# Reading a helical surface of TolC

A tyrosine stands out from the helical surface studied here, amid a mix of charged and nonpolar side chains. It belongs to the target, the outer membrane protein TolC of Pseudomonadota. The binder is a 72-residue miniprotein with two helices. Every structure and binding outcome below comes from computation, not measurement.

Target sequence: MRQAVAESERAREALEAAQLELGSRVYEQYRAMTEGALRISALEQAVRSAEQVVKSSRMSFKGGVRSIVDVLNAEQQHVTALRDLAQARYAYLLAQVRLQSLAGKDRWATVDQANAYLTP

Starting binder: DKKIKKAAKIAEEVEELFEEINELLEEREEVKEDEDIEDPEEKLEKLEKLDKKIAKLANEIIDKIDKAFKIL

Backbone model:
Amino acid sequence: MRQAVAESERAREALEAAQLELGSRVYEQYRAMTEGALRISALEQAVRSAEQVVKSSRMSFKGGVRSIVDVLNAEQQHVTALRDLAQARYAYLLAQVRLQSLAGKDRWATVDQANAYLTP
Amino acid sequence: DKKIKKAAKIAEEVEELFEEINELLEEREEVKEDEDIEDPEEKLEKLEKLDKKIAKLANEIIDKIDKAFKIL
């Protein structure tokens, strides 16, 4: 009887540890999504700001106030911001897929992700 | 089953578009550093054409990702 009680308590403790581990992984993915959303918002603003700098730099170049180097630097910053935004949105998608897999909503999304990495 | 195949295809397309962007960024650096292009306005025009292609590809990636969110 005491051994059966001890085994029941050990099984309960193992279940609680598994629940805590799963909760920690869900929290990490939730935090990644929250941080990802903030980064996307910041990059969307960076893209808008870079677009304005490009417009300003092109007008100043036509007016003889700024050099061609200023225009080239502004355009490079704009395309870099767009690439960074695309990367941030992709990372956010991957984080959402991982979170849904942890919640058990769609295990096939995890398989597709692995297949995408294995196929060139 | 169809959702799985569609999501995998979207991820494949996104990765290919990133590779195209990386190739265009390398070409952009080559044009920027090319001293054989002596006319500054000609160099600017070539760089602007590359930048338009890069922006188009980046926006296409964003659109594909938005579509993938609707599937999920």
């Amino acid at each position: 009887m005491r051994q059966a009680v001890a085994e029941s308590e050990r099984a309960r403790e193992a279940l609680e540890a598994a629940q805590l581990e799963l909760g920690s992984r869900v929290y990490e993915q939730y935090r990644a999504m929250t941080e990802g959303a903030l980064r996307i918002s910041a990059l969307e603003q960076a893209v808008r700001s870079a677009e304005q700098v490009v417009k300003s730099s092109r007008m100043s170049f036509k007016g003889g106030v700024r050099s061609i180097v200023d225009v080239l630097n502004a355009e490079q910053q704009h395309v870099t911001a767009l690439r960074d935004l695309a990367q941030a949105r992709y990372a956010y998608l991957l984080a959402q897929v991982r979170l849904q897999s942890l919640a058990g909503k769609d295990r096939w999304a995890t398989v597709d992700q692995a297949n995408a990495y294995l196929t060139p | 089953d169809k959702k799985i195949k569609k999501a995998a295809k979207i991820a494949e397309e996104v990765e290919e578009l990133f590779e195209e962007i990386n190739e265009l960024l390398e070409e952009r650096e080559e044009v920027k550093e090319d001293e054989d292009i002596e006319d500054p306005e000609e160099k600017l025009e070539k760089l602007e054409k590359l930048d338009k292609k890069i922006a188009k590809l980046a926006n296409e990636i964003i659109d594909k990702i938005d579509k993938a969110f609707k599937i999920l």

Each design is made from the template, the best binder so far, and compared with it.

## Around the target's Tyr90 and Arg89

Design 1 changes glutamate 15 to arginine. The glutamate, in the binder's first helix, lies against the target's Tyr90 and hydrogen-bonds to it. Is complex formation favoured or disfavoured?

Prediction: Neither; it is essentially unaffected. The arginine makes no lasting target contact, which suggests that the hydrogen bond contributes little. The template stays.

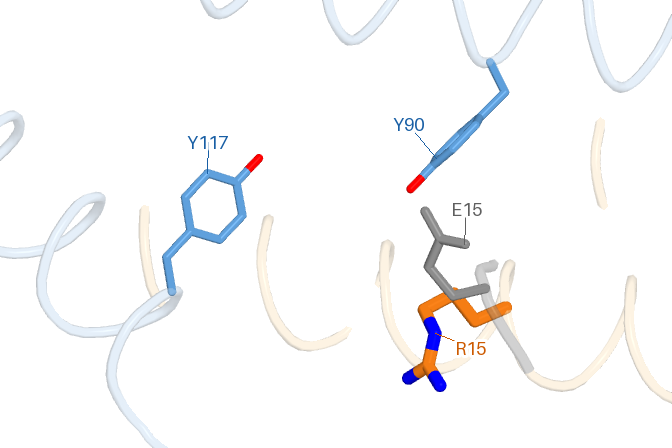
Glutamate 15 to arginine near the target's Tyr90 and Tyr117, with the old side chain gray, the new one orange and target residues blue. Each close-up shows one of several predicted models, with close polar atoms joined by dashes; the text goes by what most predictions agree on, which may be fewer bonds.

Design 2 changes valine 14 to aspartate, at another binder position touching the target's Tyr90. Claim: it binds better than the template. Agree or disagree?

Prediction: Disagree; it binds worse. No reliable bound arrangement emerges. A carboxylate is probably costly to shield from water against an aromatic ring, so the valine is kept.

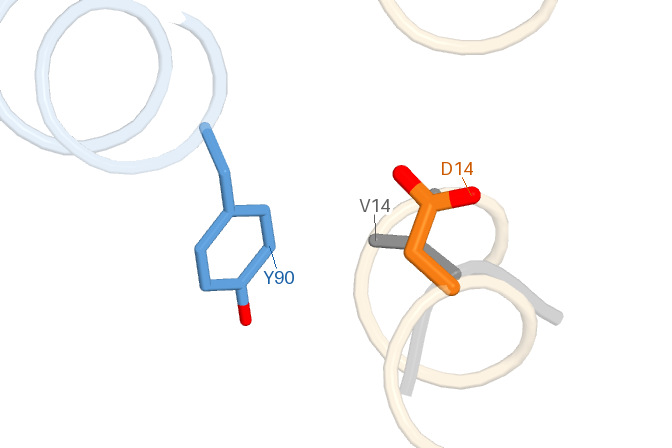
Valine 14 to aspartate beside the target's Tyr90.

Design 3 changes glutamate 15 to lysine and isoleucine 62 to glutamate. The old glutamate bonds to the target's Tyr90, while the isoleucine, in the second helix, rests on its Leu85, Ala86 and Arg89. Does this design outperform the template?

Prediction: Yes, and it becomes the template. Binder Lys15 lies along Tyr90, and Glu62 forms a salt bridge with Arg89 as the binder's Asp66 loses its own. Position 62 may be better placed for that pairing, but the two mutations share the credit.

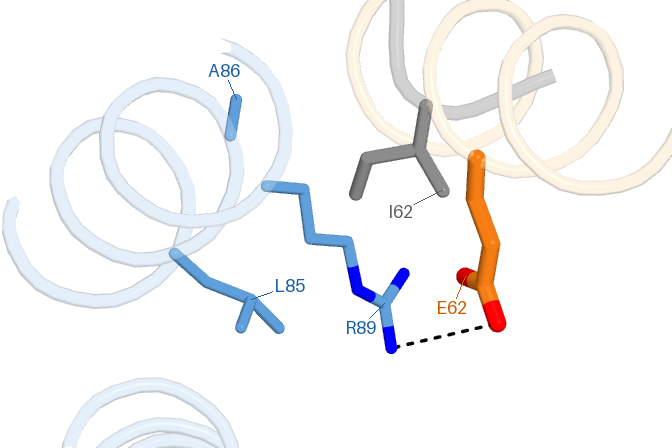
Isoleucine 62 to glutamate with the target's Leu85, Ala86 and Arg89.

## From the target's Ile68 to Val79

Design 4 changes proline 40 to glutamine, where the start of the binder's second helix meets the target's Ile68. Does this favour or disfavour the complex?

Prediction: Neither, and the template stays. Glutamine also touches Ile68, so this contact apparently does not require the proline ring.

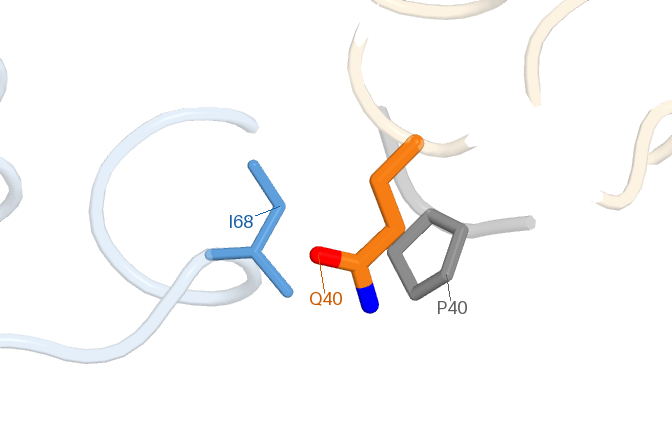
Proline 40 to glutamine next to the target's Ile68.

Design 5 changes arginine 28 to threonine. This first-helix arginine hydrogen-bonds to the target's Gln76 and leans on both Gln76 and Val79. Claim: the variant is the better binder. Agree or disagree?

Prediction: Disagree; it binds far worse and is dropped. The model cannot place it with confidence. Threonine is plausibly too short to reach across to the target.

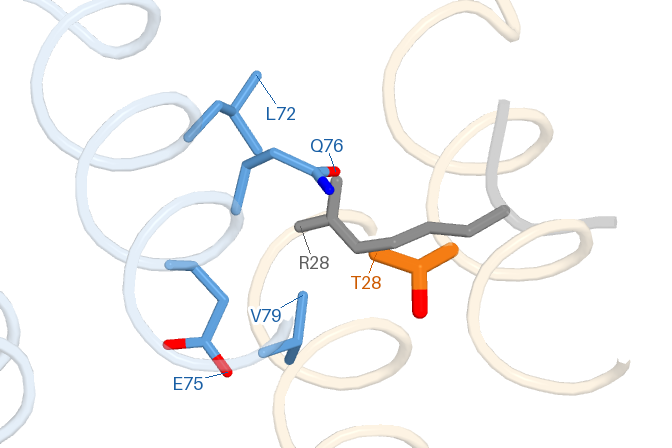
Arginine 28 to threonine facing the target's Leu72, Glu75, Gln76 and Val79.

Design 6 changes valine 14 to glutamate, proline 40 to alanine and glutamate 41 to leucine. The old residues touch the target's Tyr90, Ile68 and, faintly, Phe61, respectively. Does it outperform the template?

Prediction: No, it underperforms badly and is discarded. Its position on the target is uncertain. An acid at binder position 14 is a suspect, given design 2, though the other mutations may contribute.

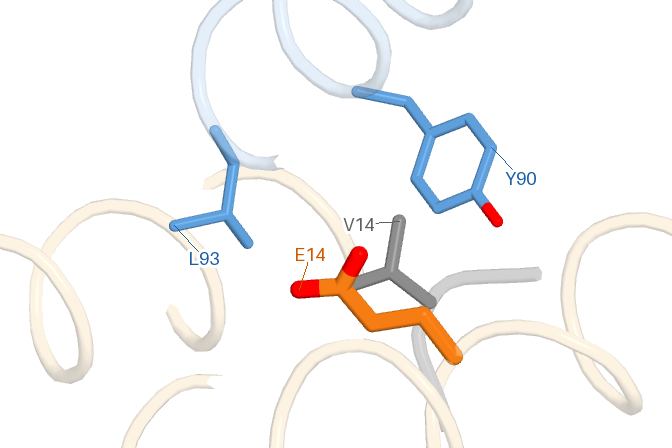
Valine 14 to glutamate, laid onto the template's pose, with the target's Tyr90 and Leu93.

Design 7 changes aspartate 51 to lysine. This second-helix aspartate touches the target's Val79 and sits near the like charge of its Glu75. Is complex formation favoured or disfavoured?

Prediction: Favoured, making this the new template. The lysine forms a salt bridge with Glu75, hydrogen-bonds to the target's His78 and lies against both and Val79. Turning repulsion into attraction likely explains the gain. The binder's Lys32 also picks up a hydrogen bond to the target's Gln76.

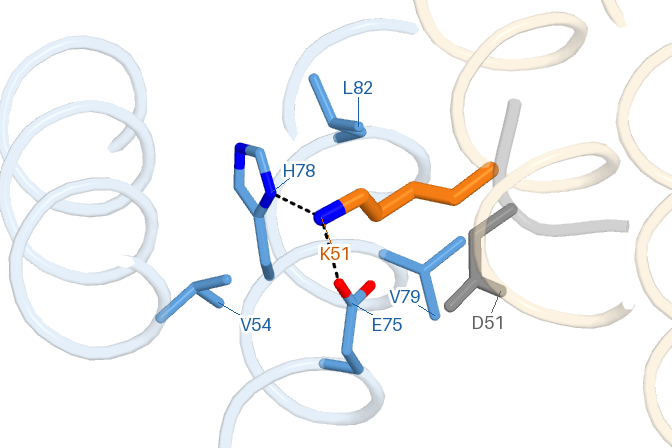
Aspartate 51 to lysine among the target's Val54, Glu75, His78, Val79 and Leu82.

## Along the binder's first helix

Design 8 changes lysine 15 to valine and alanine 55 to methionine. The lysine rests on the target's Tyr90, and the second-helix alanine grazes its Leu82. Claim: this design binds better. Agree or disagree?

Prediction: Disagree; it binds worse, so neither mutation is kept. The valine touches the target's Tyr90, Ala114 and Tyr117, and the methionine its His78 and Leu82. However, binder residues 11, 18 and 44 lose contacts, perhaps because the helices sit differently.

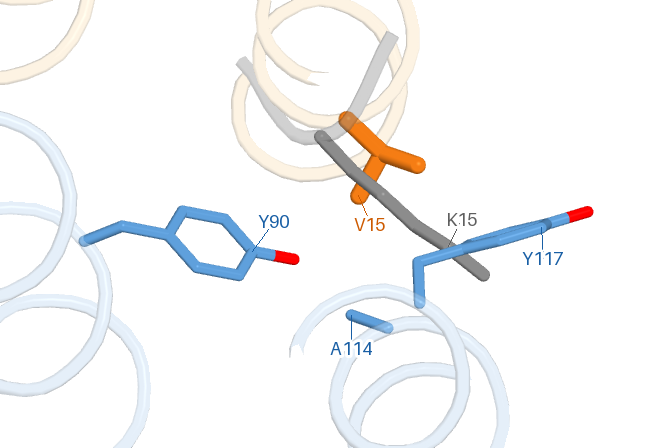
Lysine 15 to valine, with the old binder laid onto the new pose, near the target's Tyr90, Ala114 and Tyr117.

Design 9 changes alanine 11 to glutamate, where the binder nestles against the target's Leu93. Does it outperform the template?

Prediction: No, it underperforms, and the alanine stays. Glutamate leaves Leu93 and only brushes the target's Tyr90, while binder Ile4 and Lys15 lose contacts. A larger, charged side chain seems a poor fit for this nonpolar spot.

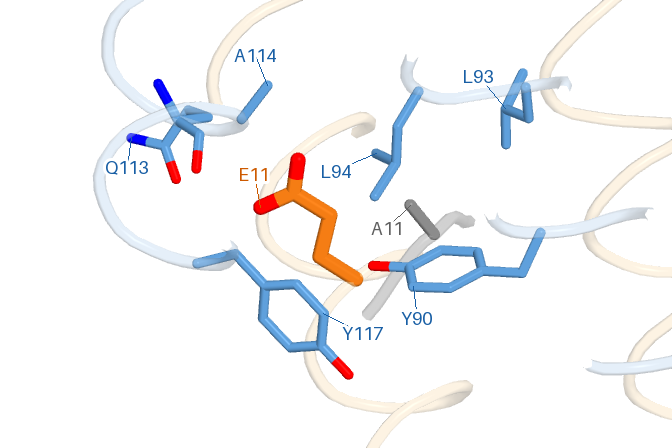
Alanine 11 to glutamate with the target's Tyr90, Leu93, Leu94, Gln113, Ala114 and Tyr117.

Design 10 changes phenylalanine 18 to aspartate and glutamate 48 to asparagine. The ring covers the target's Arg83, Ala86 and Gln87. The second-helix glutamate forms a salt bridge with its Arg58, though close to Glu75. Do the mutations favour or disfavour the complex?

Prediction: They disfavour it and are dropped. Both new residues make only glancing contact, and the Arg58 bridge disappears. That loss, a charge beside the nonpolar Ala86, or both could be responsible.

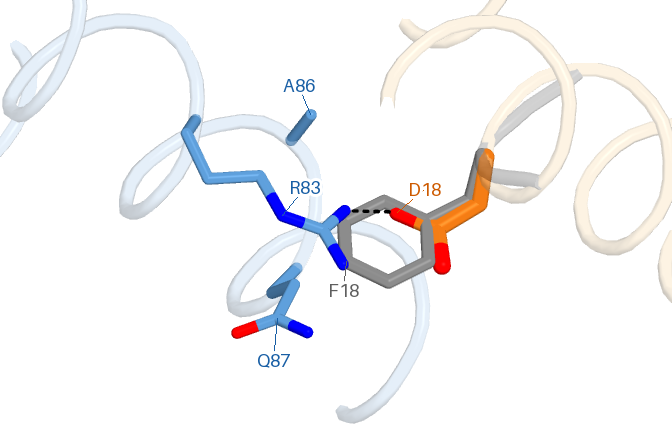
Phenylalanine 18 to aspartate opposite the target's Arg83, Ala86 and Gln87.

Design 11 changes arginine 28 to alanine. In this template the arginine forms a salt bridge with the target's Glu75, hydrogen-bonds to Gln76 and touches Val79. Claim: the variant is the stronger binder. Agree or disagree?

Prediction: Disagree; it is far weaker and is set aside. No dependable complex appears. As with threonine, a short side chain probably leaves this patch uncovered.

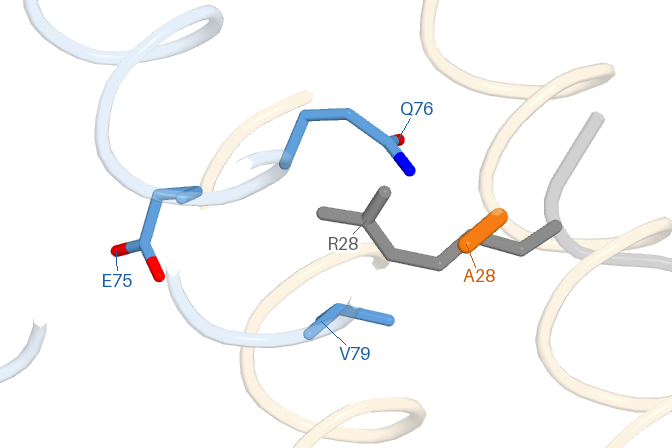
Arginine 28 to alanine facing the target's Glu75, Gln76 and Val79.

Design 12 changes alanine 8 to serine and isoleucine 10 to histidine. The old residues just skim the target's Val97 and Leu93, respectively. Does it outperform the template?

Prediction: No, it falls far short, and the template stands. Serine still skims Val97, histidine holds no contact, and the distant binder residues 32, 44 and 48 lose interactions. The local contacts do not explain so large a drop, although polar replacements might unsettle the binder's own fold.

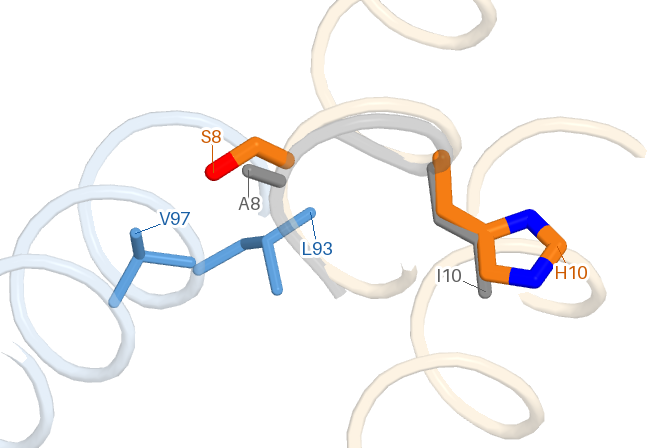
Alanine 8 to serine and isoleucine 10 to histidine near the target's Leu93 and Val97.

## Around the target's Leu82 and Arg83

Design 13 changes leucine 25 to valine. This first-helix leucine lies on the target's Val79 and Arg83. Is complex formation favoured or disfavoured?

Prediction: Favoured, and the valine enters the template. It keeps only the Arg83 contact, while binder Ile54 shifts from the target's Val79 to Leu82. Less bulk may let the helices settle better, but the contacts offer no clear explanation.

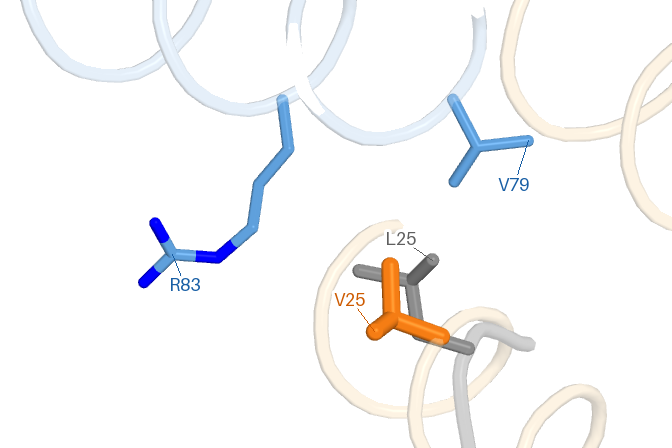
Leucine 25 to valine against the target's Val79 and Arg83.

Design 14 changes asparagine 22 to aspartate, at a first-helix position that hydrogen-bonds to the target's Arg83. Claim: it binds better than the template. Agree or disagree?

Prediction: Disagree; it binds far worse, so the asparagine remains. Aspartate does form a salt bridge with Arg83, but the binder's Lys32 and Ile54 lose their holds on the target's Gln76 and Leu82. The new pair may pull the binder out of position or fail to repay the cost of shedding water.

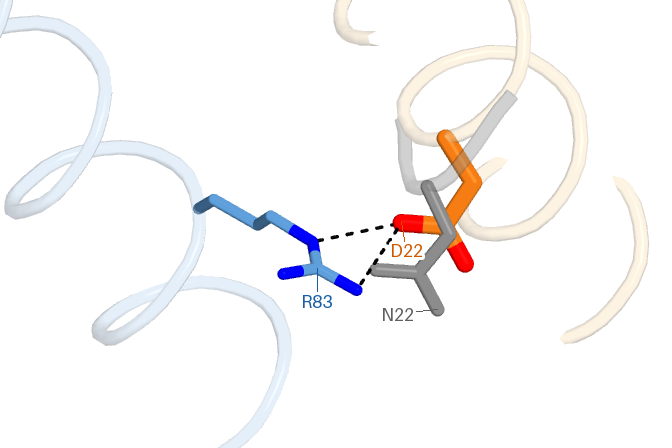
Asparagine 22 to aspartate beside the target's Arg83.

Design 15 changes asparagine 22 to glutamine, proline 40 to isoleucine and isoleucine 54 to leucine. The old residues contact the target's Arg83, Ile68 and Leu82, respectively. Does it outperform the template?

Prediction: No, it does far worse and is dropped. The model finds no convincing placement. Position 22 may need asparagine's exact length and neutrality, but no single mutation can be blamed.

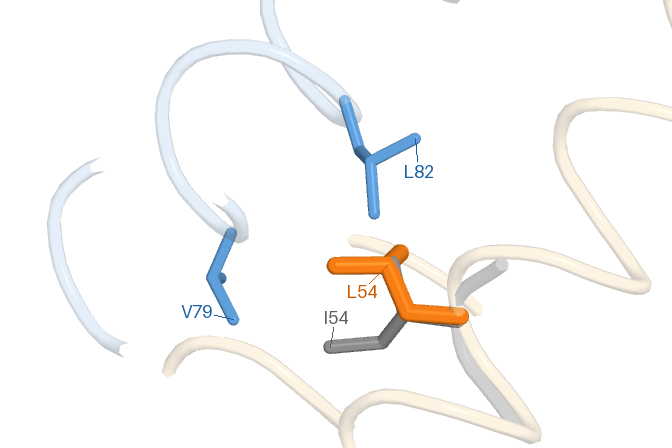
Isoleucine 54 to leucine, laid onto the template's pose, with the target's Val79 and Leu82.

Design 16 changes phenylalanine 18 to alanine, arginine 28 to histidine and isoleucine 61 to valine. The phenylalanine covers the target's Arg83, Ala86 and Gln87, and the arginine engages Glu75, Gln76 and Val79. The second-helix isoleucine grazes Ala86. Is the complex favoured or disfavoured?

Prediction: Favoured, and all three pass into the template. The alanine sits on the target's Ala86, the valine on Ala86 and Arg89, and the histidine on Glu75 and Val79. Smaller residues around Ala86 may allow a closer approach, while histidine seems to supply reach that threonine and alanine lack at position 28. Their separate contributions are unknown.

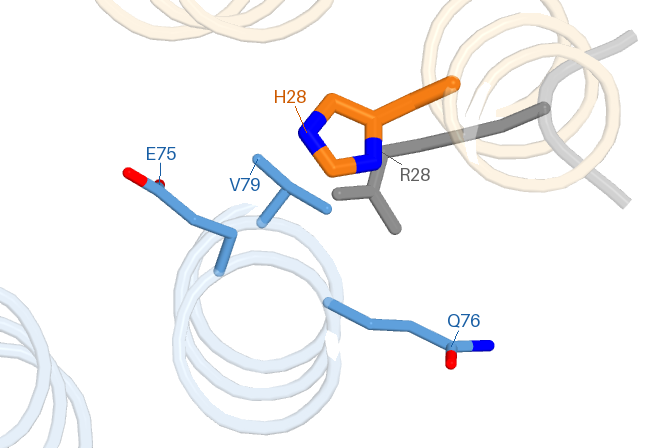
Arginine 28 to histidine facing the target's Glu75, Gln76 and Val79.

Design 17 changes alanine 55 to methionine alone, where the binder lightly touches the target's Leu82. Claim: it is the better binder. Agree or disagree?

Prediction: Disagree; it is about equal, and the alanine stays. Methionine also just grazes Leu82, so its length seems to add nothing. This hints that the valine caused the loss in design 8, though that template was different.

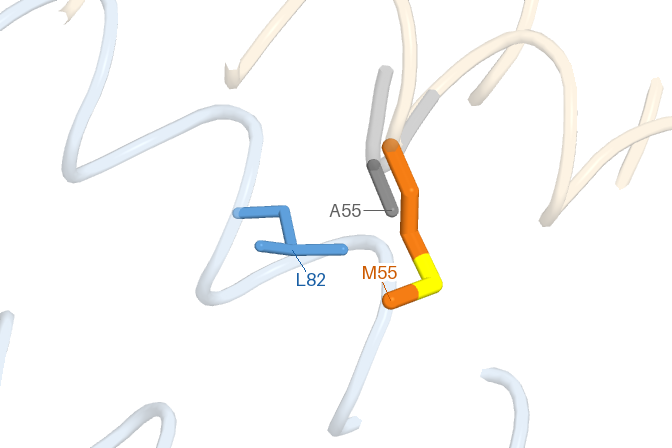
Alanine 55 to methionine near the target's Leu82.

## The whole interface

Design 16 is the best overall, with a confidently modelled interface and far better predicted binding than the start. It carries the mutations from designs 3, 7, 13 and 16.

Final binder: DKKIKKAAKIAEEVKELAEEINELVEEHEEVKEDEDIEDPEEKLEKLEKLKKKIAKLANEVEDKIDKAFKIL

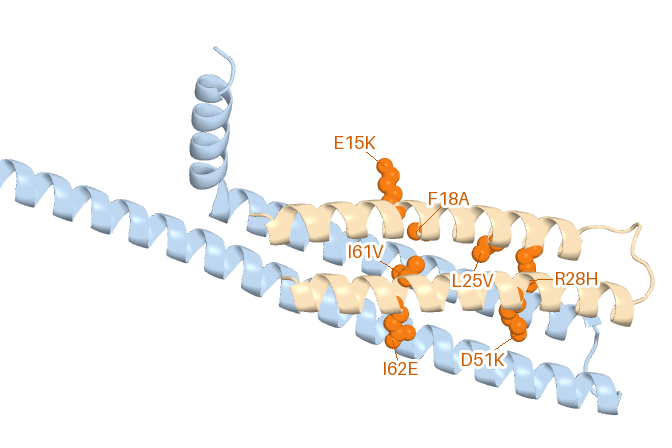
The final complex, with the target pale blue, the binder pale orange and side chains that differ from the start as orange spheres.

The predictions favour small nonpolar residues at binder positions 11 and 14, against the target's Leu93 and Tyr90, and valine at 25, against Val79 and Arg83. Alanine at 18 and valine at 61 suit the target's Ala86, at least when combined with histidine at 28.

Among polar contacts, they favour lysine at 51 for the target's Glu75 and His78, and neutral asparagine at 22 for Arg83. Glutamates at 48 and 62 pair with the target's Arg58 and Arg89, though neither is tested alone. Position 28 appears to need a side chain that reaches Glu75 and Val79, such as arginine or histidine.

The predictions argue against acids at binder positions 11, 14, 22 and 51, short side chains at 28, and polar replacements at 8 and 10 together. An extra contact or salt bridge is no guarantee of better predicted binding, since it can come with losses elsewhere along the helices.